# Nanobody changes around a target glutamate

A glutamate on a β-strand marks this site on an archaeal protein, the probable cobalt-precorrin-6B C(15)-methyltransferase (decarboxylating).

Target sequence: MTGKFTKEEVIGVVFSKLRPSPNDVFADIGCGSGAVTEFFAPYVRKAYAIDIEISDEARERLKRFDNVVLLEMDGKEFLKKYSPDVVFIGGTKGVEEMLEICNARRVVVNAARIEVALSAARKMREKGIFREIVLVNAAKSYELAGGLAFRSLNPVFVVFGER

Starting nanobody: QVQLVETGGGLVQPGGSLRLSCAASGFKFDWYSMGWARQVPGKGLEWVSYIRANGVTKYQSSVKGRFTISRDNAKSTVYLQMNSLKPEDTAVYYCARSAVIAGNDPDIPLVAYWGQGTQVTVSS

Predicted starting complex, target first:
Amino acid sequence: MTGKFTKEEVIGVVFSKLRPSPNDVFADIGCGSGAVTEFFAPYVRKAYAIDIEISDEARERLKRFDNVVLLEMDGKEFLKKYSPDVVFIGGTKGVEEMLEICNARRVVVNAARIEVALSAARKMREKGIFREIVLVNAAKSYELAGGLAFRSLNPVFVVFGER
Amino acid sequence: QVQLVETGGGLVQPGGSLRLSCAASGFKFDWYSMGWARQVPGKGLEWVSYIRANGVTKYQSSVKGRFTISRDNAKSTVYLQMNSLKPEDTAVYYCARSAVIAGNDPDIPLVAYWGQGTQVTVSS
Repeated sequence: MTGKFTKEEVIGVVFSKLRPSPNDVFADIGCGSGAVTEFFAPYVRKAYAIDIEISDEARERLKRFDNVVLLEMDGKEFLKKYSPDVVFIGGTKGVEEMLEICNARRVVVNAARIEVALSAARKMREKGIFREIVLVNAAKSYELAGGLAFRSLNPVFVVFGER
Repeated sequence: QVQLVETGGGLVQPGGSLRLSCAASGFKFDWYSMGWARQVPGKGLEWVSYIRANGVTKYQSSVKGRFTISRDNAKSTVYLQMNSLKPEDTAVYYCARSAVIAGNDPDIPLVAYWGQGTQVTVSS
């Protein structure tokens, strides 16, 4: 699903903010295609990939990792039951409520819309964990008329919180 | 839509046996862990047994050795064979589908859907 697929350029920024250690438990809430979880899995003790609707793509992508648990579950219900060390939130629904529940050492919210990013930042400020918003703009080259041109990717707001 | 339909409940004397069946539809059955829980009169809901998509089984200590869970992915059906039944096994038994699709989740059942339940009564 195009709207739920996190590009690798953005995943790199997310990883640089969450900075997982090998003993961390990571959670990818709104995991979509599973690309973020796939990237993190080699670097963490355990990873949870959570979405209300799991795709064939996510299942195929993630089944090869012994340390990944794929859950068809509401992200708020997950956070009520589990306490991951580092959290990525890729969905837009219920973000403020999830941030209210979340006790992770570091959390990132990706948002395409500025009002969602600001809402997440405001909730993080209320909890005293807000650090920054990074606006990620990337362009990828493609061949055009025997040379290279660039196609912009949709910008993403990376909202970072740390305890 | 997810449907879980239990059958096989009834009245049985102590020491008897029953086999519960759960016919599942509306989802990719072989993706999910499946299980059984029960509602004992005057108590809350408690898990009984579950079976992962890969066939690994788990049992509550009070039923281990007496109950056997199994699944038939071709028929999208989960079974619970209950032997040596005791009056304390009296309950409404529910089929359950887990939220877990892949991985080695530790022994915490995460139920996403419940069936309608089937009554099991063990008494003289």

All structures and outcomes here come from prediction, not measurement. Numbering is sequential along each chain rather than following an antibody scheme. Each round changes the running best binder, initially the starting nanobody.

## Serine in place of Trp31, glycine in place of Ala102

Problem. In CDR1, Trp31 rests against target Ile54, Asp56 and Arg59. In CDR3, Ala102 pairs backbones with target Leu70. Is binding lost with these changes?

Solution. Yes, predicted binding declines sharply, and no reliable pose emerges. Losing the ring, loosening the backbone or both could be responsible.

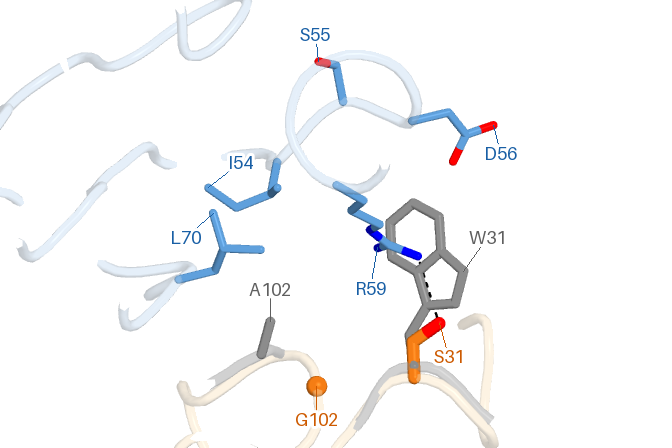
Positions 31 and 102, with old side chains gray, the new serine and glycine orange, and target residues including Ile54, Arg59 and Leu70 blue. Dashes in these pictures mark polar contacts in a single prediction; the discussion ignores those that don't recur across predictions.

## Aspartate in place of Ala99

Problem. Ala99 in CDR3 shares a backbone hydrogen bond with target Glu72. How does aspartate alter recognition?

Solution. Predicted recognition worsens greatly, and the binder cannot be placed confidently. Repulsion between neighbouring carboxylates is a likely cause.

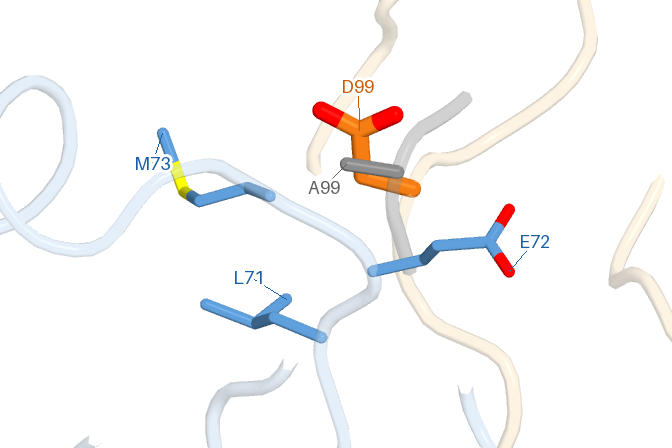
Aspartate in place of Ala99, beside target Leu71, Glu72 and Met73.

## Glutamine in place of Trp31

Problem. Trp31 covers target Ile54, Asp56 and Arg59. Which binds more strongly, the glutamine variant or the running best?

Solution. The running best, by a wide predicted margin. The variant finds no convincing pose, probably because a flexible amide cannot replace the broad indole surface.

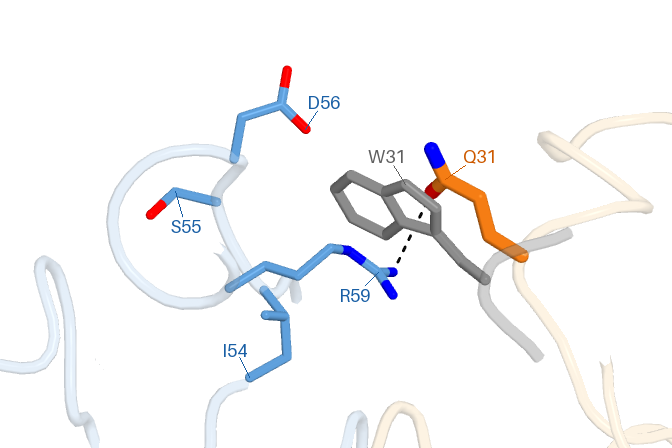
Glutamine in place of Trp31, near target Ile54, Asp56 and Arg59.

## Threonine in place of Trp31

Problem. A colleague thinks that threonine, replacing the same ring over target Ile54, Asp56 and Arg59, weakens binding. Is that true?

Solution. Yes, modelled binding is far poorer, with no dependable pose. Two single changes now suggest that this patch needs a large packing surface.

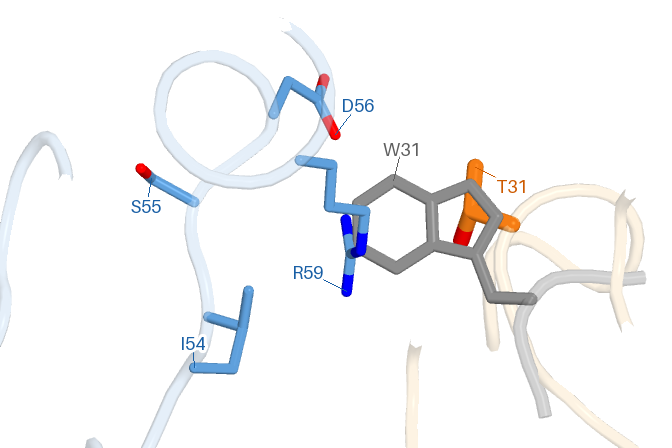
Threonine in place of Trp31, near target Ile54, Asp56 and Arg59.

## Asparagine in place of Ala99, glutamate in place of Asp105

Problem. Ala99 pairs backbones with target Glu72, while Asp105 in CDR3 touches target Val69. How do these changes alter the interaction?

Solution. The predicted interaction is enhanced, and both changes carry forward. Neutral Asn99 keeps the backbone bond and leans on Glu72, while binder Ala102 gains packing against target Leu70. Glu105 forms a salt bridge with target Lys46, plausibly through its longer reach, though neither change is tested alone.

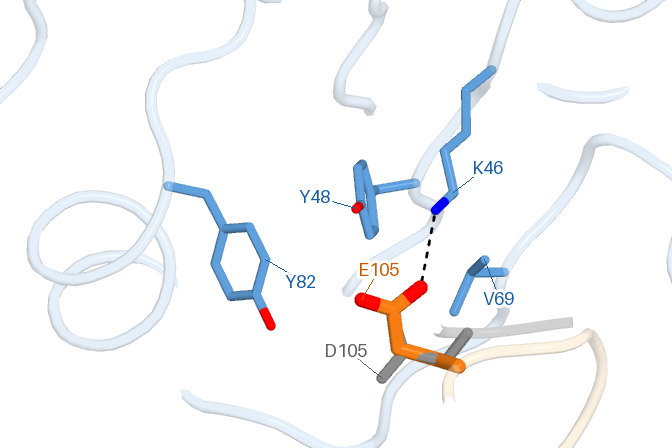
Glutamate in place of Asp105, with target Lys46, Tyr48 and Val69.

## Alanine in place of Asn99, glutamate in place of Pro109

Problem. Asn99 touches target Glu72 and bonds to its backbone; Pro109 in CDR3 grazes target Lys81. Quick question: does this pair of changes improve binding?

Solution. Yes, predicted binding goes up, and both are kept. Ala99 retains the backbone bond. Glu109 lies against Lys81 and gains a backbone hydrogen bond with it. Release from proline's rigid ring may help, as may the complementary charge, but the credit cannot be divided.

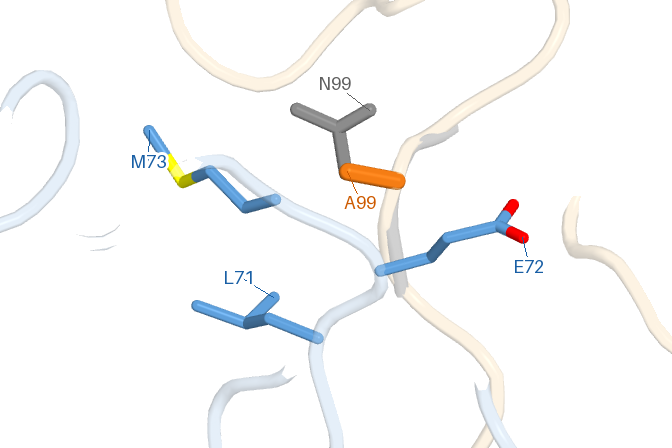
Alanine in place of Asn99, beside target Leu71, Glu72 and Met73.

## Glycine in place of Ala102, proline in place of Glu109

Problem. Ala102 touches target Lys63 and pairs with target Leu70; Glu109 engages target Lys81. Is binding lost with these changes?

Solution. Yes, computed binding declines. Neither new residue holds a contact, and the binder loses its links to target Lys46 and Tyr82 despite gains elsewhere. Altered backbone flexibility probably rearranges CDR3.

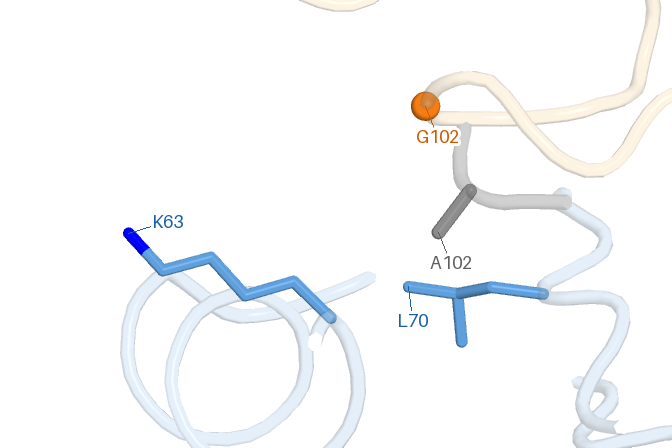
Glycine in place of Ala102, with target Lys63 and Leu70.

## Valine in place of Ile101, aspartate in place of Glu105

Problem. Ile101 in CDR3 nestles among target Ile54, Arg59 and Leu70, pairing backbones with the last. Glu105 bonds to target Lys46 and Tyr48. How does shortening both alter recognition?

Solution. Predicted recognition worsens. Val101 keeps the same partners, but Asp105 only brushes target Val69, and binder Asp107 releases target Tyr82. The shorter acid is the likelier culprit.

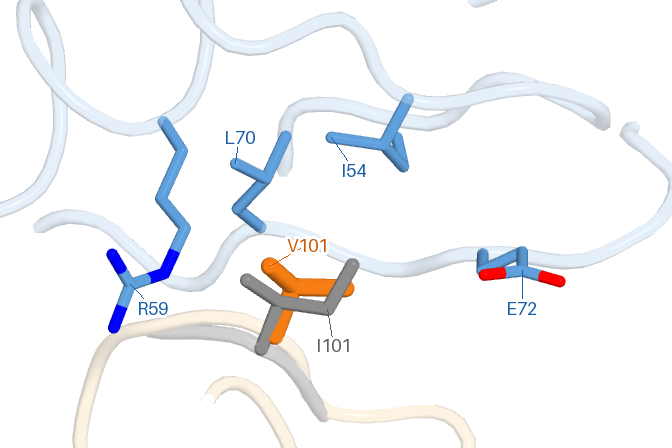
Valine in place of Ile101, among target Ile54, Arg59 and Leu70.

## Asparagine in place of Arg97

Problem. Arg97 in CDR3 forms a salt bridge with target Glu72. Which ranks higher, the asparagine variant or the running best?

Solution. The running best is predicted to bind far more strongly. Asn97 makes no lasting contact, and the bond to target Tyr82 also disappears. A short, neutral amide presumably cannot reach Glu72 or balance its charge.

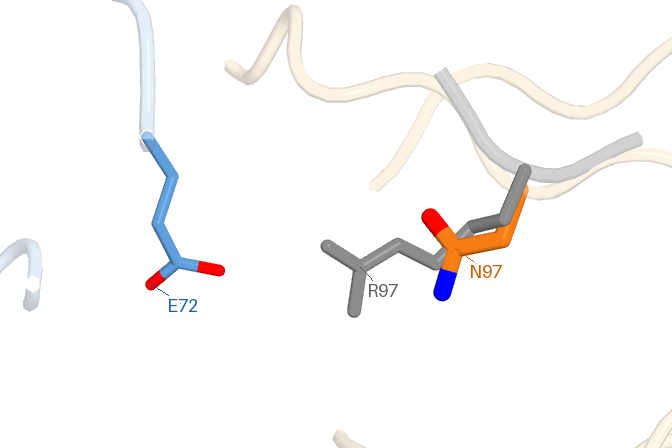
Asparagine in place of Arg97, with target Glu72.

## Phenylalanine in place of Arg52

Problem. Arg52 in CDR2 has no persistent target contact. Is a colleague right to expect poorer binding with phenylalanine?

Solution. No, predicted binding is stronger, and this variant becomes the running best. Phe52 also stays off the target, although binder Glu105 gains packing against target Val69. The contacts do not really explain the improvement.

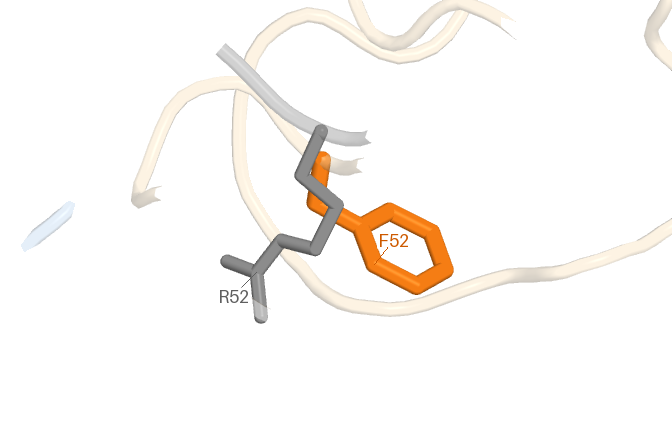
Phenylalanine in place of Arg52, with no target residue near enough to draw.

## Glycine in place of Ala102, leucine in place of Ile108

Problem. Ala102 contacts target Lys63 and Leu70; Ile108 in CDR3 has no regular target partner. How do these changes alter the interaction?

Solution. The modelled interaction is greatly diminished. Neither new residue engages the target, and binder Glu105 loses target Lys46 and Tyr48. Glycine may loosen the backbone pairing, though it is never tried alone.

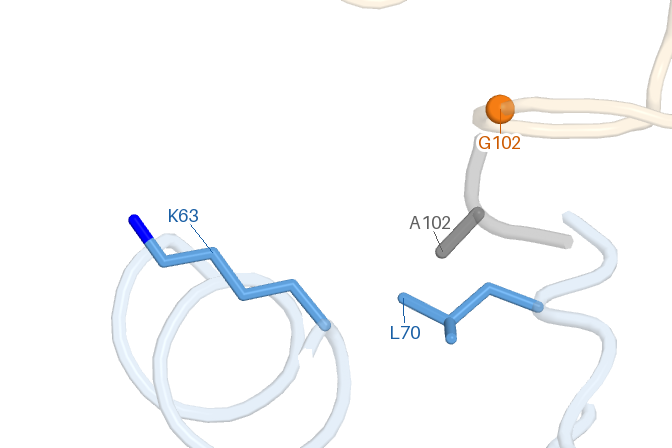
Glycine in place of Ala102, with target Lys63 and Leu70.

## Tyrosines in place of Ala102 and Glu109

Problem. Ala102 sits against target Lys63 and Leu70; Glu109 has a backbone hydrogen bond with target Lys81. Do two tyrosines make binding better?

Solution. No, predicted binding is much worse. Both backbone bonds survive, and Tyr102 adds contacts with target Lys63, Phe65 and Val68. However, binder Val100 loses target Val69, and binder Leu110 loses target Leu71. The added bulk may displace neighbouring hydrophobic packing.

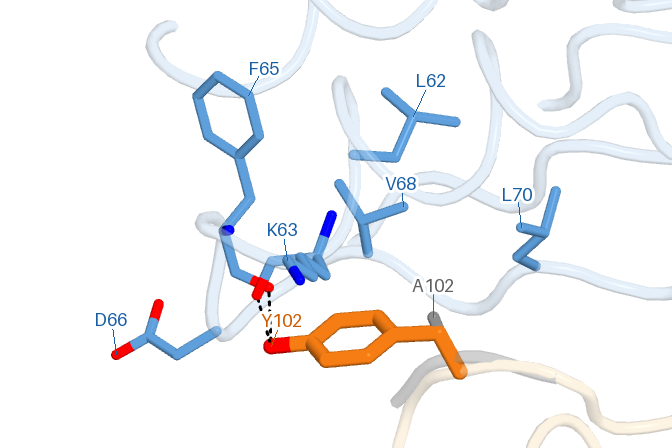
Tyrosine in place of Ala102, among target Lys63, Phe65, Val68 and Leu70.

## Proline in place of Asp30, threonine in place of Tyr32

Problem. In CDR1, Asp30 skims target Arg59, while Tyr32 lies against target Glu72 and hydrogen-bonds to it. Is binding lost with these changes?

Solution. Yes, computed binding falls steeply. Neither replacement holds the target, and binder Trp31 slips off target Ile54 amid other shifts. Threonine probably cannot reach Glu72, and proline may also distort the loop.

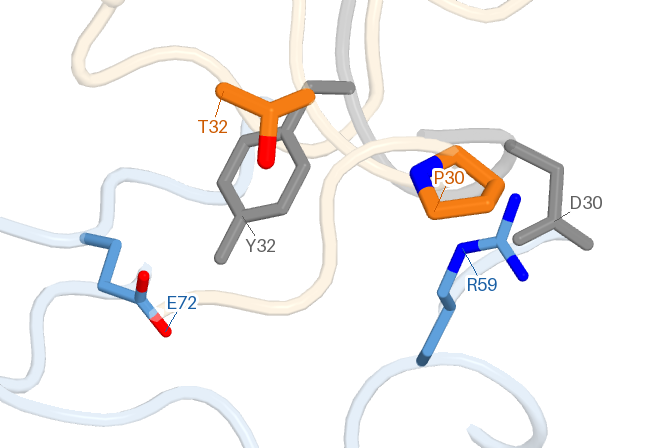
Proline and threonine in place of Asp30 and Tyr32, with target Arg59 and Glu72.

## Histidine in place of Tyr32, isoleucine in place of Asp107

Problem. Tyr32 hydrogen-bonds to target Glu72, and Asp107 in CDR3 to target Tyr82. How do these changes alter recognition?

Solution. Predicted recognition worsens greatly, leaving no trustworthy pose. Histidine is shorter than tyrosine and isoleucine's side chain cannot hydrogen-bond, so either could be responsible.

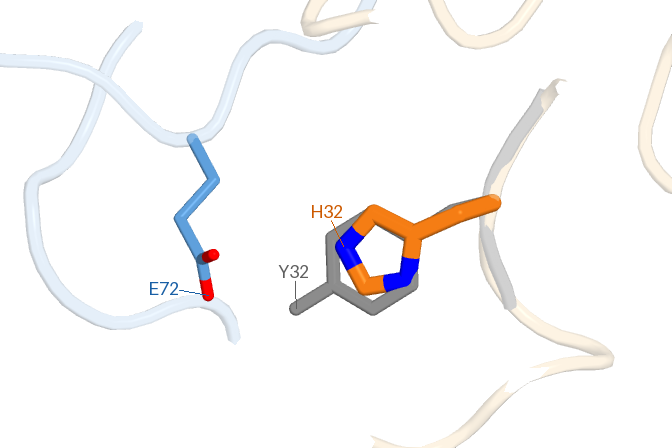
Histidine in place of Tyr32, overlaid on the earlier design's pose beside target Glu72.

## Valine in place of Ile101, threonine in place of Ala102

Problem. Both old residues pair backbones with target Leu70; Ile101 also touches target Ile54 and Arg59, and Ala102 target Lys63. Does the variant or the running best bind more strongly?

Solution. Neither; they look equivalent in prediction, so the running best stays. Those contacts all persist, and binder Trp31 adds target Ser55. Modest size changes seem tolerable here, which further implicates Asp105 in the earlier valine round.

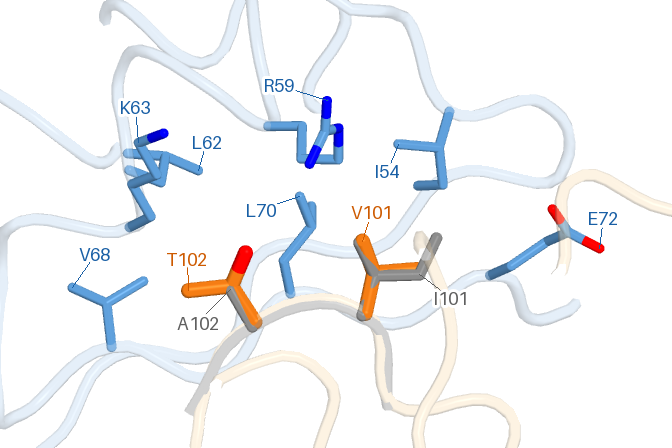
Valine and threonine in place of Ile101 and Ala102, with target Ile54, Arg59, Lys63 and Leu70.

## Tyrosine in place of Asp107, isoleucine in place of Leu110

Problem. Asp107 bonds to target Tyr82, while Leu110 in CDR3 fits against target Leu71, Met73 and Tyr82. Is this variant weaker, as a colleague suspects?

Solution. Yes, predicted binding is far weaker. Tyr107 finds no stable partner, Ile110 misses Leu71, and binder Val100 loses target Val69. The lost hydrogen bond and altered branching may both matter.

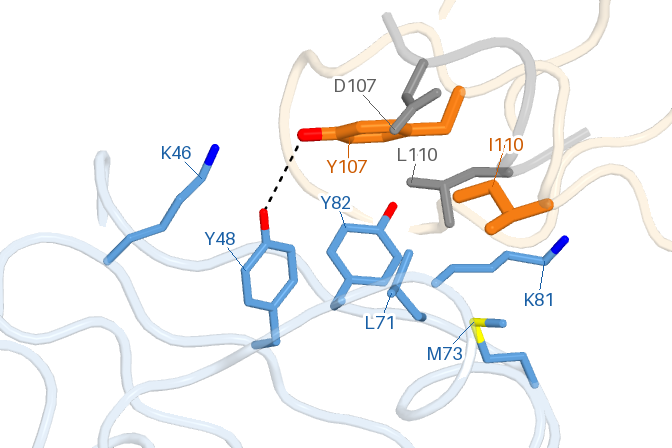
Tyrosine and isoleucine in place of Asp107 and Leu110, with target Leu71, Met73 and Tyr82.

## Tyrosines in place of Trp31 and Asp107

Problem. Trp31 spans target Ile54, Asp56 and Arg59; Asp107 bonds to target Tyr82. How do the tyrosines alter the interaction?

Solution. The predicted interaction is greatly diminished. Tyr31 keeps Arg59 and hydrogen-bonds to Asp56 but leaves Ile54. Tyr107 switches to target Lys46, while binder Glu105 loses target Tyr48 and Val69. The new hydrogen bonds apparently cannot offset these losses.

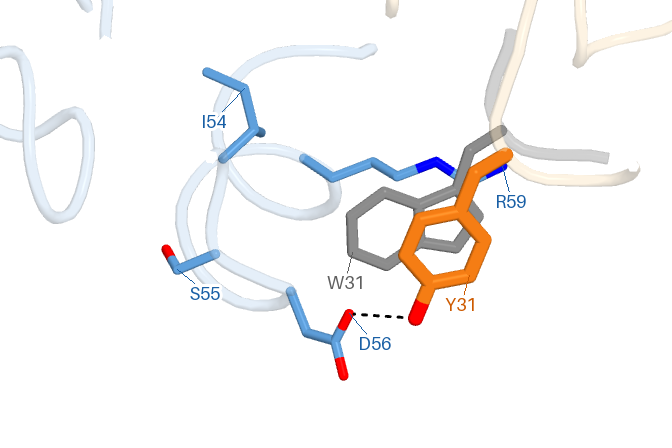
Tyrosine in place of Trp31, near target Ile54, Asp56 and Arg59.

## What this target wants

The overall best carries phenylalanine in place of Arg52, glutamate in place of Asp105 and glutamate in place of Pro109. It is predicted to bind far better than the start, with a confidently modelled interface.

Final sequence: QVQLVETGGGLVQPGGSLRLSCAASGFKFDWYSMGWARQVPGKGLEWVSYIFANGVTKYQSSVKGRFTISRDNAKSTVYLQMNSLKPEDTAVYYCARSAVIAGNEPDIELVAYWGQGTQVTVSS

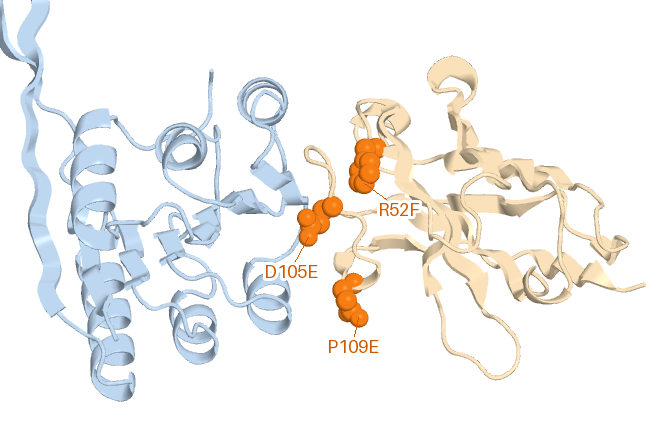
The final complex, with the target pale blue, the binder pale orange and side chains differing from the start as orange spheres.

The predictions favor a CDR3 whose backbone pairs with target Leu70 and Glu72. That segment suits a small neutral residue at binder position 99, aliphatic side chains at 100 and 101, and alanine or threonine at 102. Target Glu72 is best met by the binder's positive Arg97 and hydrogen-bonding Tyr32, and the patch around target Ile54 by the broad ring of Trp31.

Further along the binder, they favor Glu105 reaching target Lys46 and Tyr48, Asp107 bonding to target Tyr82, Glu109 beside target Lys81, and Leu110 against target Leu71 and Met73. Binder Phe52 helps for unclear reasons.

They disfavor smaller polar residues at binder position 31, aspartate at 99 and loss of arginine at 97. Glycine or tyrosine at 102, aspartate at 105 and replacements for Tyr32 or Asp107 also look worth avoiding, though that evidence comes only from paired changes.